# Nanobody design against a 4Fe-4S ferredoxin-type domain

The site on this target, a 4Fe-4S ferredoxin-type domain-containing protein from Eubacteriales, posed a problem of mixed chemistry. A loop rich in cysteine and glycine lay beside helices where small and nonpolar residues sat among charges of both signs. A binder had to cover the nonpolar surface while accommodating the polar groups around it.

Target sequence: MKNDFRGNCVYCGHCQPCPSEIDIATVNKYMDIARLTPEHVPPSIKSHYQNLLHRGDECIGCRSCEKRCPFGVPVIENMAEASRVFGMGGNKASAE

Starting nanobody: EVQLVESGGGLVQAGGSLRLSCVASGIIYHTFPRAWYRQPPGNERDWVATIRRSKTFYADSVKGRFTVSRDNAKNTLYLQMNSLEPEDTATYYCWDLYYNIWGQGTLVTVSS

A model of the two together, with the target as the first chain:
Amino acid sequence: MKNDFRGNCVYCGHCQPCPSEIDIATVNKYMDIARLTPEHVPPSIKSHYQNLLHRGDECIGCRSCEKRCPFGVPVIENMAEASRVFGMGGNKASAE
Amino acid sequence: EVQLVESGGGLVQAGGSLRLSCVASGIIYHTFPRAWYRQPPGNERDWVATIRRSKTFYADSVKGRFTVSRDNAKNTLYLQMNSLEPEDTATYYCWDLYYNIWGQGTLVTVSS
């Protein structure tokens, strides 16, 4: 059995405020687009993500957003995935 | 391949202190957040503290009593817990954002 709205962001904004000021709805939207073509994520979406003021790698894991979300969106998981998918500029090379 | 292993838990009297450690195996990206969570008996896992780069963040219930820190050379995350209360009794978990992975947990029991 599959609940199409359970775990899926509807971009309503009830998750705010975020202590890291991440625009959670927008990051979730970019992730939804990326999941449509996982073998070829559009370069324009990667660019839009990189231009965000606060990106998924700033998530501190506090769960405030998930506690507010009426749809059970796994926001922290989405922030982690966004960080991997959109290539967090320099993150792998600079980690060492 | 990347694994987190917590240690340092145990039984301690109220008012006491413990230091938890979380050793990471594999490649860890230190620019990404790492955190401590805890799961009290019969309750859901909840956030305790996060370190990201040079900044630290704390849940209100532990602020001023707990300190998160790390030693990047040892791939180790620490949680210094002072002024422990019975309400701090929980299994404590280490978390890494980049991989979205958890350790196995270490039990802390605070007796009154």
């Amino acid at each position: 059995m599959k609940n199409d709205f359970r775990g899926n962001c509807v971009y309503c904004g009830h998750c705010q405020p975020c202590p890291s000021e991440i625009d959670i709805a927008t990051v979730n939207k970019y992730m939804d687009i990326a999941r449509l073509t996982p073998e070829h994520v559009p370069p324009s979406i990667k660019s839009h993500y990189q231009n965000l003021l606060h990106r998924g790698d700033e998530c501190i894991g506090c769960r405030s957003c998930e506690k507010r979300c009426p749809f059970g969106v796994p926001v922290i998981e989405n922030m982690a995935e966004a960080s991997r998918v959109f290539g967090m500029g320099g993150n792998k090379a600079s980690a060492e | 391949e990347v694994q987190l292993v917590e240690s340092g838990g145990g039984l301690v009297q109220a008012g006491g202190s413990l230091r938890l450690s979380c050793v990471a195996s594999g490649i860890i990206y230190h620019t990404f957040p790492r955190a401590w969570y805890r799961q009290p008996p019969g309750n859901e896992r909840d956030w305790v503290a996060t370190i990201r780069r040079s900044k630290t963040f704390y849940a209100d219930s532990v602020k001023g009593r707990f300190t998160v820190s790390r030693d990047n050379a040892k791939n180790t995350l620490y949680l210094q817990m002072n002024s422990l209360e019975p309400e701090d009794t929980a299994t404590y978990y280490c978390w890494d954002l980049y991989y979205n992975i958890w350790g196995q947990g270490t039990l802390v029991t605070v007796s009154s």

Nothing was assayed, and all structures and effects on binding came from a model's predictions. Residues are numbered sequentially along each chain, without an antibody numbering scheme. Every swap was in the binder, and each trial was compared with the parent sequence, the best design up to that point.

Trial 1. Where P33->A was made in CDR1, predicted affinity climbed. The proline had rested against target D57, whereas the alanine lay against target I60, a more natural partner for a methyl group. That pairing, or a less constrained backbone, may have outweighed the loss of binder Y37's packing on target G61 and binder W47's hydrogen bond to the target I60 backbone. A33 entered the parent sequence.

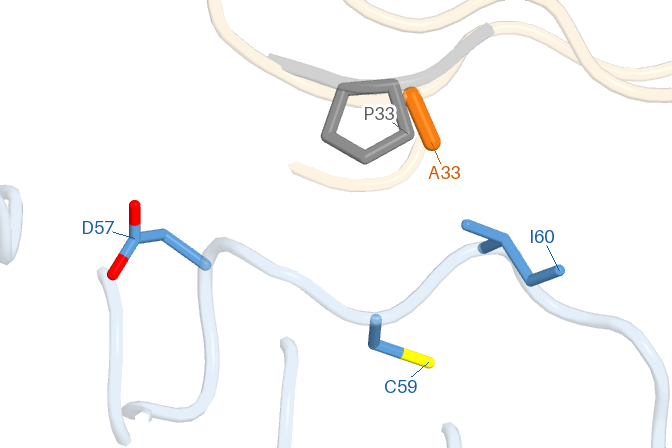
P33->A near target D57, C59 and I60, with the old side chain in gray, the new one in orange and target residues in blue. Throughout, dashed lines are the polar contacts of just the one model drawn; only those that persist from model to model count as bonds in the text.

Trial 2. With A33->F in CDR1 and T50->L in CDR2 installed, the nanobody was predicted to be a far inferior binder. Both original residues had touched target I60, and T50 had also hydrogen-bonded to its backbone. The variant could not be placed reliably on the target. Crowding around I60 or removal of the threonine hydroxyl could have been responsible, and both swaps were dropped.

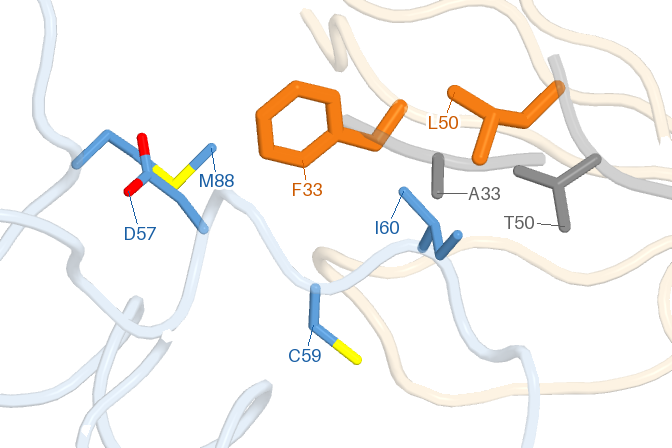
A33->F and T50->L with target D57, C59, I60 and M88.

Trial 3. The modelled grip of the Y99->L variant on the target neither tightened nor loosened appreciably. Tyrosine and leucine alike only grazed target R84 from this CDR3 position, so the ring apparently had little to contribute there. The parent sequence kept Y99.

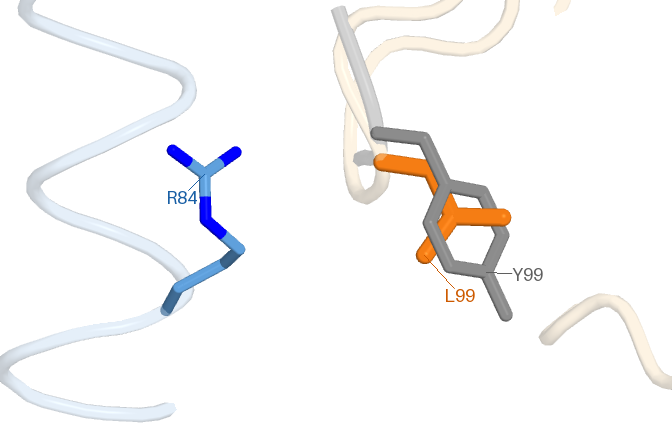
Y99->L beside target R84.

Trial 4. Where T50->I was made, computed affinity slipped. Isoleucine still lay against target I60 and also reached C62, but it had no hydroxyl to bond to the I60 backbone. Nearby contacts rearranged: binder Y37 and W47 found new hydrogen bonds, while binder E44 and R45 lost their polar links to target R63 and binder F32 left target M88. Extra nonpolar contact seemed a poor substitute for the threonine's hydrogen bond, and T50 stayed.

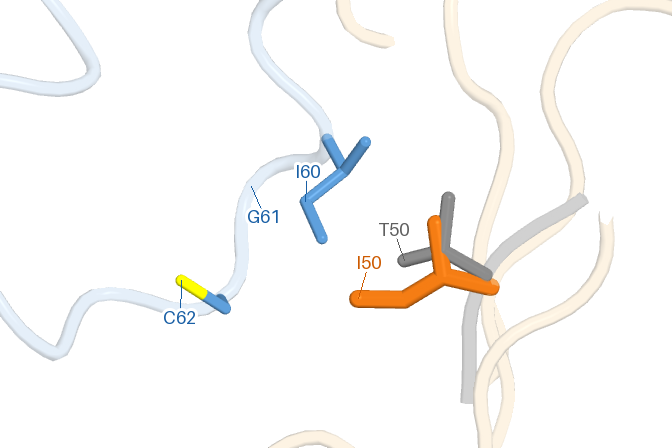
T50->I with target I60, G61 and C62.

Trial 5. With F57->R in CDR2 and N100->R in CDR3 installed, the model predicted a much inferior binder. R57 still touched target I60, but put a charged side chain where a nonpolar ring had been. N100 had only skimmed the target, whereas R100 met target A80 and formed a salt bridge with E77, while also coming close to the positive charge of target R84. Poorer cover for I60, repulsion or both may have cost more than the bridge returned. Neither swap was kept.

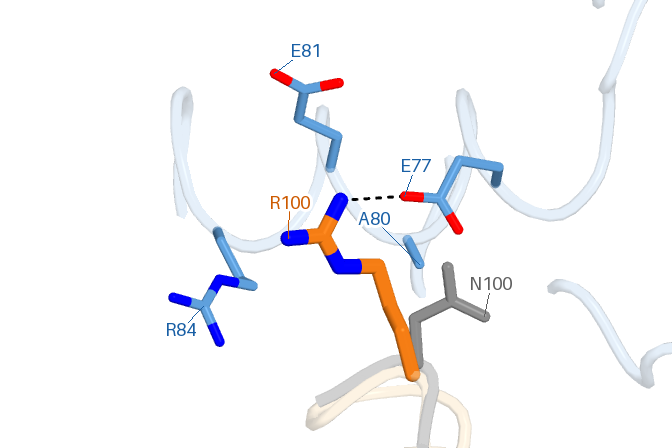
N100->R with target E77, A80, E81 and R84.

Trial 6. The predicted grip of the variant carrying F32->K and T50->L loosened greatly, and no dependable binding arrangement emerged. In CDR1, F32 had covered target D57, S83 and M88, a broad patch that a flexible, charged lysine might cover poorly. Leucine again removed the hydroxyl that bonded to the target I60 backbone. The two effects could not be separated, and the pair was discarded.

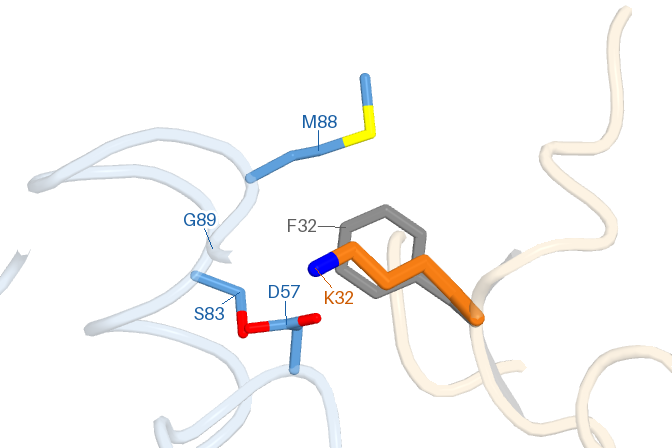
F32->K near target D57, S83, M88 and G89, with the variant laid onto the earlier design's pose.

Trial 7. Where F32->I was made, predicted affinity was essentially preserved. Isoleucine kept the contacts with target D57 and M88, although it no longer reached S83. This suggested that nonpolar bulk could serve here without an aromatic ring. With no clear gain, F32 remained.

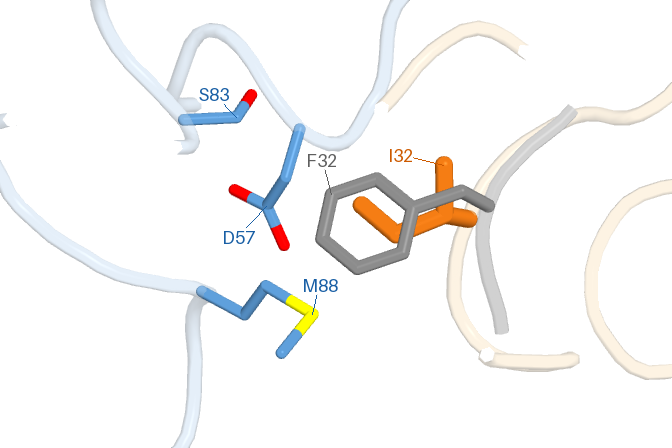
F32->I with target D57, S83 and M88.

Trial 8. With L97->Y installed in CDR3, the nanobody was expected to be an inferior binder. Leucine had sat against target D57, C59 and A80. Tyrosine lay among target C59, I76, M79 and A80 and hydrogen-bonded to the backbone of G56, M79 and A80, while binder E44 lost its salt bridge to target R63. The richer contacts did not explain the decline, though burying a hydroxyl in this largely nonpolar pocket may have been costly. L97 was retained.

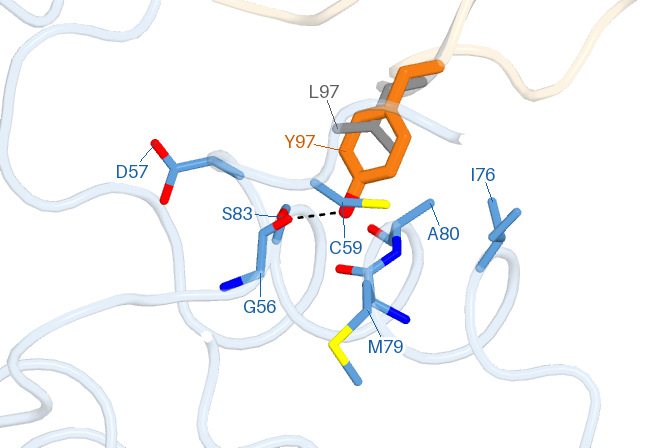
L97->Y among target G56, D57, C59, I76, M79, A80 and S83.

Trial 9. The computed grip of the L97->K variant loosened sharply, and the model found no convincing placement for it. Although target D57 was close, the leucine's other neighbors, target C59 and A80, offered nothing to stabilize a charge. The likely problem was the cost of stripping water from a lysine in that setting. The swap was rejected.

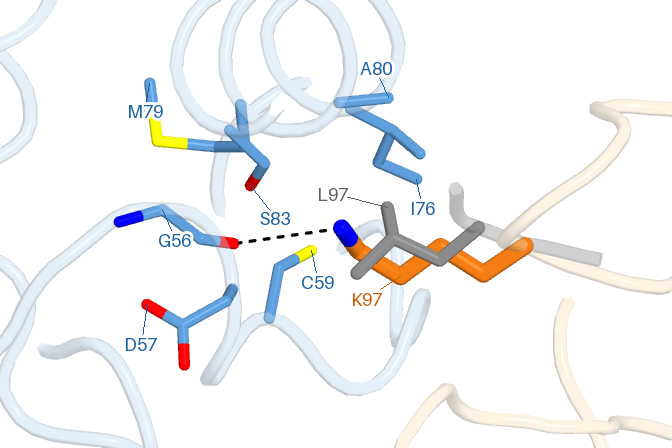
L97->K with target G56, D57, C59, I76, M79, A80 and S83.

Trial 10. Where T50->D and Y99->L were made together, predicted affinity fell steeply, leaving no trustworthy model of the complex. Because Y99->L, at the fringe near target R84, had been neutral alone, the aspartate was the probable cause. It put a negative charge beside nonpolar target I60 and, once ionized, could not donate a hydrogen bond as threonine can. The parent sequence was unchanged.

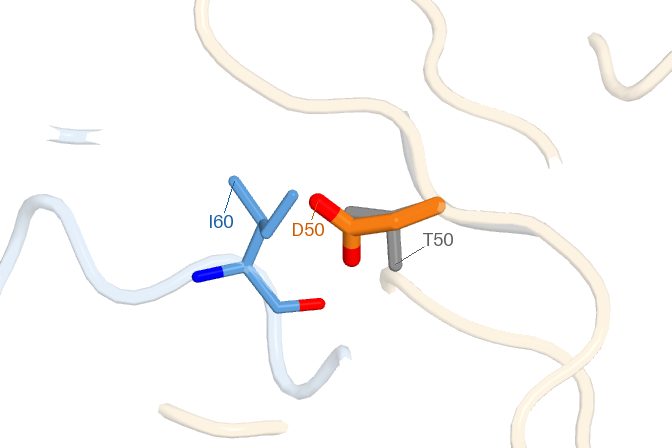
T50->D beside target I60, with the variant laid onto the earlier design's pose.

Trial 11. With T31->Y in CDR1 and L97->F in CDR3 installed, the prediction was for a superior binder. T31 had hardly reached target D57, whereas Y31 lay against it and formed a hydrogen bond. F97 kept the leucine's contacts with target D57, C59 and A80 and added M79, plausibly filling the pocket without the hydroxyl that tyrosine had brought. Neither swap was tried alone, so the gain belonged to the pair, and both entered the parent sequence.

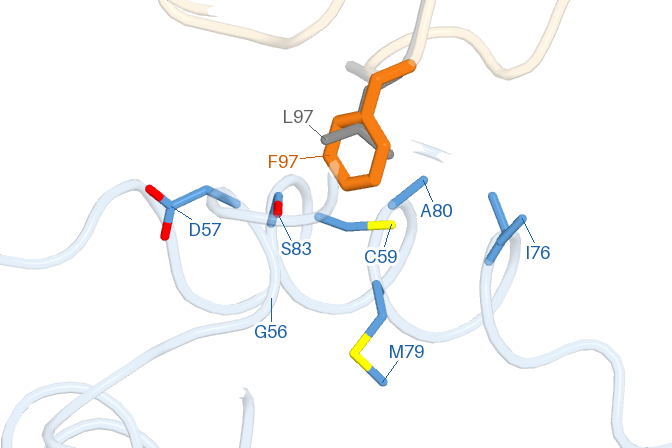
L97->F among target G56, D57, C59, I76, M79, A80 and S83.

Trial 12. The modelled grip of the variant with F32->K and F97->K loosened drastically, and its position on the target was uncertain. Lysines replaced a ring resting on target D57 and another seated among target D57, C59, M79 and A80. The nearby aspartate apparently could not compensate. Lysine at 97 had been very damaging on its own, so this said little about position 32. Both swaps were dropped.

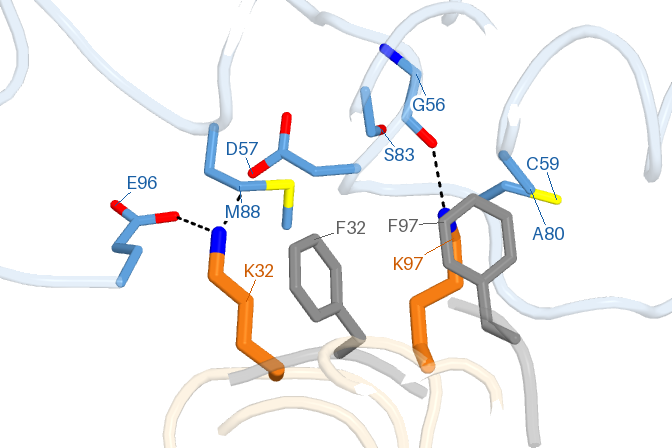
F32->K and F97->K with target G56, D57, C59, A80, S83, M88 and E96.

Trial 13. Where F32->Y and Y98->L were made, computed affinity climbed. In the parent sequence F32 had by then touched only target D57, while Y32 also covered S83 and M88. In CDR3, L98 kept the tyrosine's packing and backbone hydrogen bond with target R84 and added contact with S83. Binder Y31, F97 and Y99 also settled against target A93, I76 and R84, respectively. The two loops seemed to fit more closely, though neither swap could be credited alone. Both were carried forward.

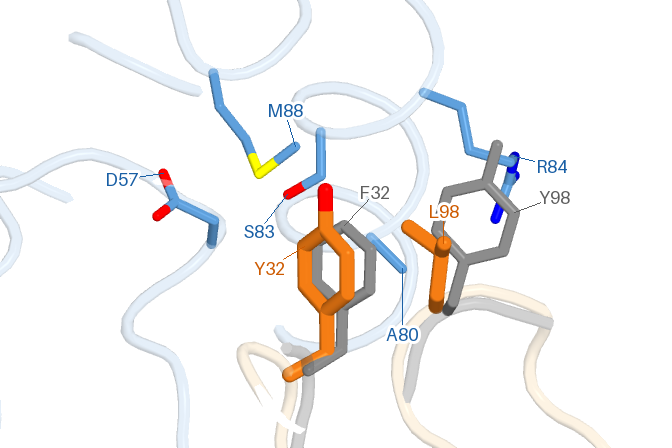
F32->Y and Y98->L with target D57, A80, S83, R84 and M88.

Trial 14. With F57->Y installed, the nanobody was predicted to be an equivalent binder. Either ring lay against target I60, and the added hydroxyl found no bonding partner on the target. Binder Y32 lost touch with target M88 at no evident cost. The parent sequence kept F57.

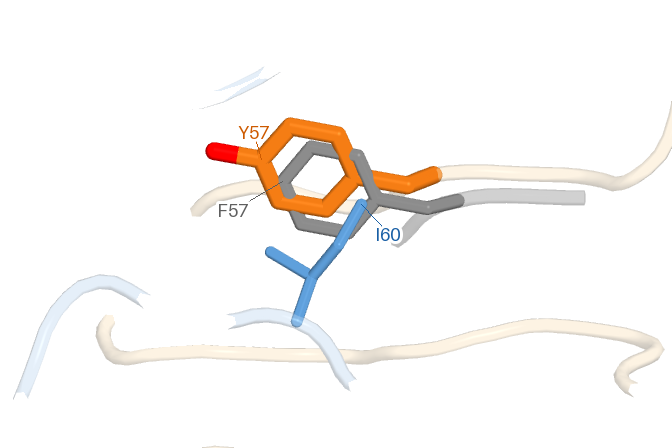
F57->Y beside target I60.

Trial 15. The expected grip of the variant with H30->Y in CDR1 and S54->G in CDR2 stayed about the same. H30 had touched target E96, but Y30 made no lasting contact, and neither residue at 54 engaged the target steadily. Binder Y31 also drew away from target A93. These contacts near the end of the target chain appeared dispensable, and neither swap was adopted.

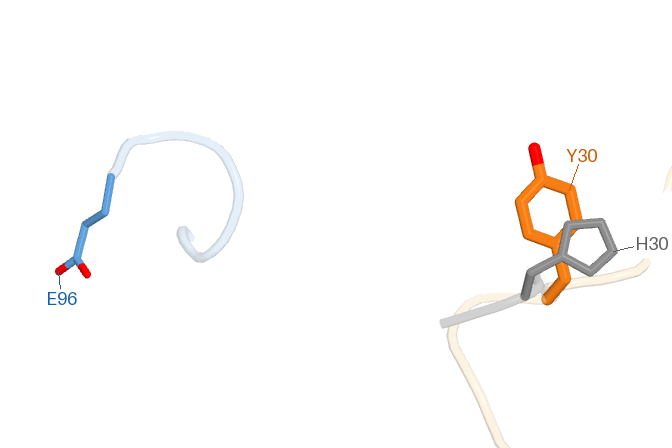
H30->Y near target E96.

Trial 16. Where Y31->K and R52->A were made, predicted affinity slipped. Y31 had hydrogen-bonded to target D57 and lain against M88 and A93, whereas K31 only brushed D57 despite its opposite charge. In CDR2, R52 had held target D57 through a salt bridge and a bond to its backbone, and had touched E58. Alanine did none of this. Leaving the acidic patch poorly partnered was a plausible cause, and binder Y32 also lost target M88. The pair was rejected.

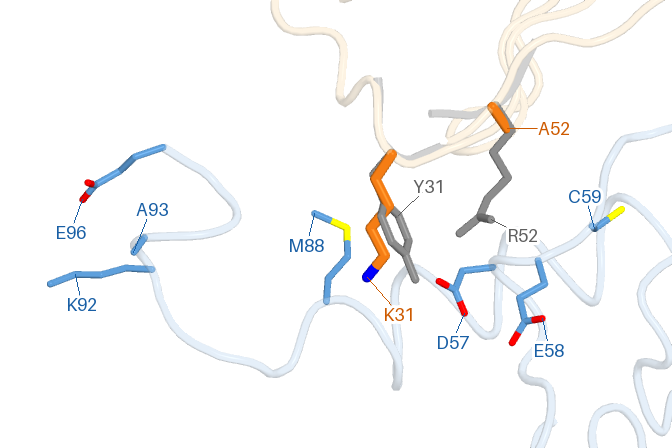
Y31->K and R52->A with target D57, E58, C59, M88, K92, A93 and E96.

Trial 17. With H30->Y and Y31->S installed, the model indicated a roughly equivalent binder. Y30 left target E96 and just grazed S94. S31 gave up the tyrosine's contacts with target D57 and A93, but still touched M88 and hydrogen-bonded to the backbone of S94. Position 31 thus seemed to have more than one workable solution, hinting that losing R52 had mattered in trial 16, although lysine at 31 was never tested alone. The parent sequence stood.

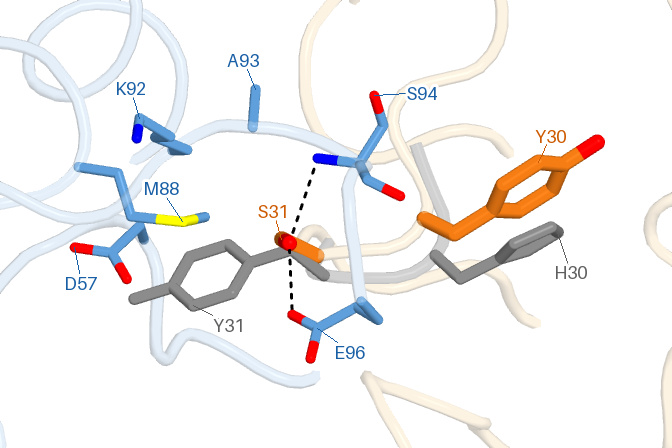
H30->Y and Y31->S with target D57, M88, K92, A93, S94 and E96.

Trial 18. The predicted grip of the variant carrying H30->Y and F57->Y neither tightened nor loosened noticeably. The tyrosines took over the existing contacts, Y30 with target E96 and Y57 with target I60. Binder E44 gained a salt bridge to target R63, while binder Y31 lost target A93. Similar rings appeared to be doing similar work, and neither swap was kept.

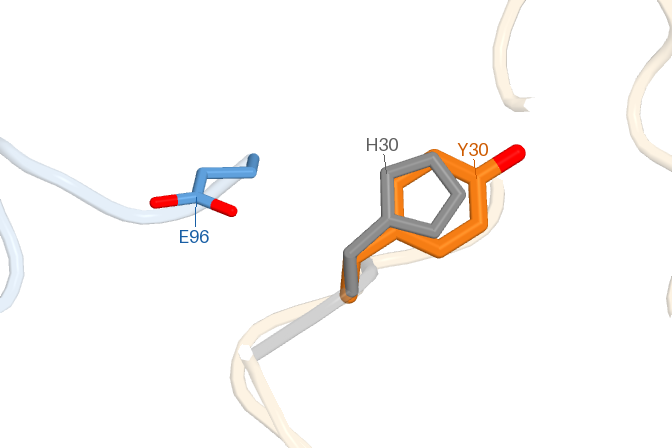
H30->Y beside target E96.

The best design was the one from trial 13, carrying T31->Y, F32->Y, P33->A, L97->F and Y98->L. It was predicted to bind far better than the starting nanobody, with a confidently modelled interface.

Final nanobody: EVQLVESGGGLVQAGGSLRLSCVASGIIYHYYARAWYRQPPGNERDWVATIRRSKTFYADSVKGRFTVSRDNAKNTLYLQMNSLEPEDTATYYCWDFLYNIWGQGTLVTVSS

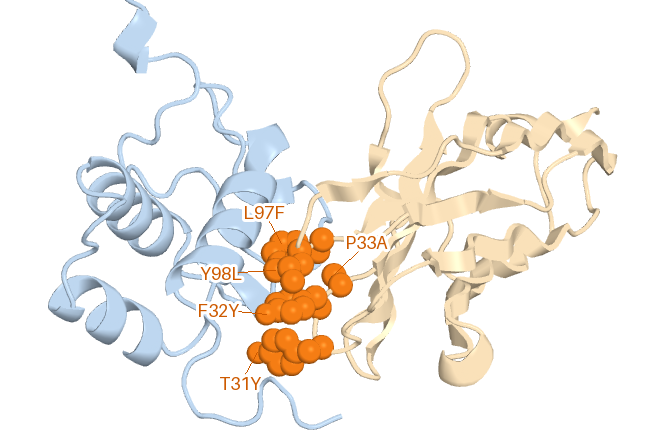
The whole final complex, with the target in pale blue, the binder in pale orange and side chains that differ from the start as orange spheres.

Overall, the predictions favored a nonpolar side chain at binder position 97, in the pocket formed by target C59, I76, M79 and A80. Leucine or phenylalanine suited it, whereas tyrosine and especially lysine did not. Around target I60, they favored a small alanine at 33, an aromatic ring at 57 and, most clearly, threonine at 50 to bond to the backbone. Every variant that replaced T50 fared worse.

At target D57, the predictions supported keeping binder R52 and uncharged bulk at 32, with Y32 and L98 as a pair covering target S83, M88 and R84. Binder positions 30, 31, 54 and 99 tolerated some variation. Binder Y37, R45, D46, W47 and W95 supplied further contacts, mostly from target I60 to K67, but were never varied. The main things to avoid were charges on nonpolar surface, as every variant that introduced a charged residue was predicted to bind less well, and accepting a new hydrogen bond or salt bridge as sufficient evidence of a better fit.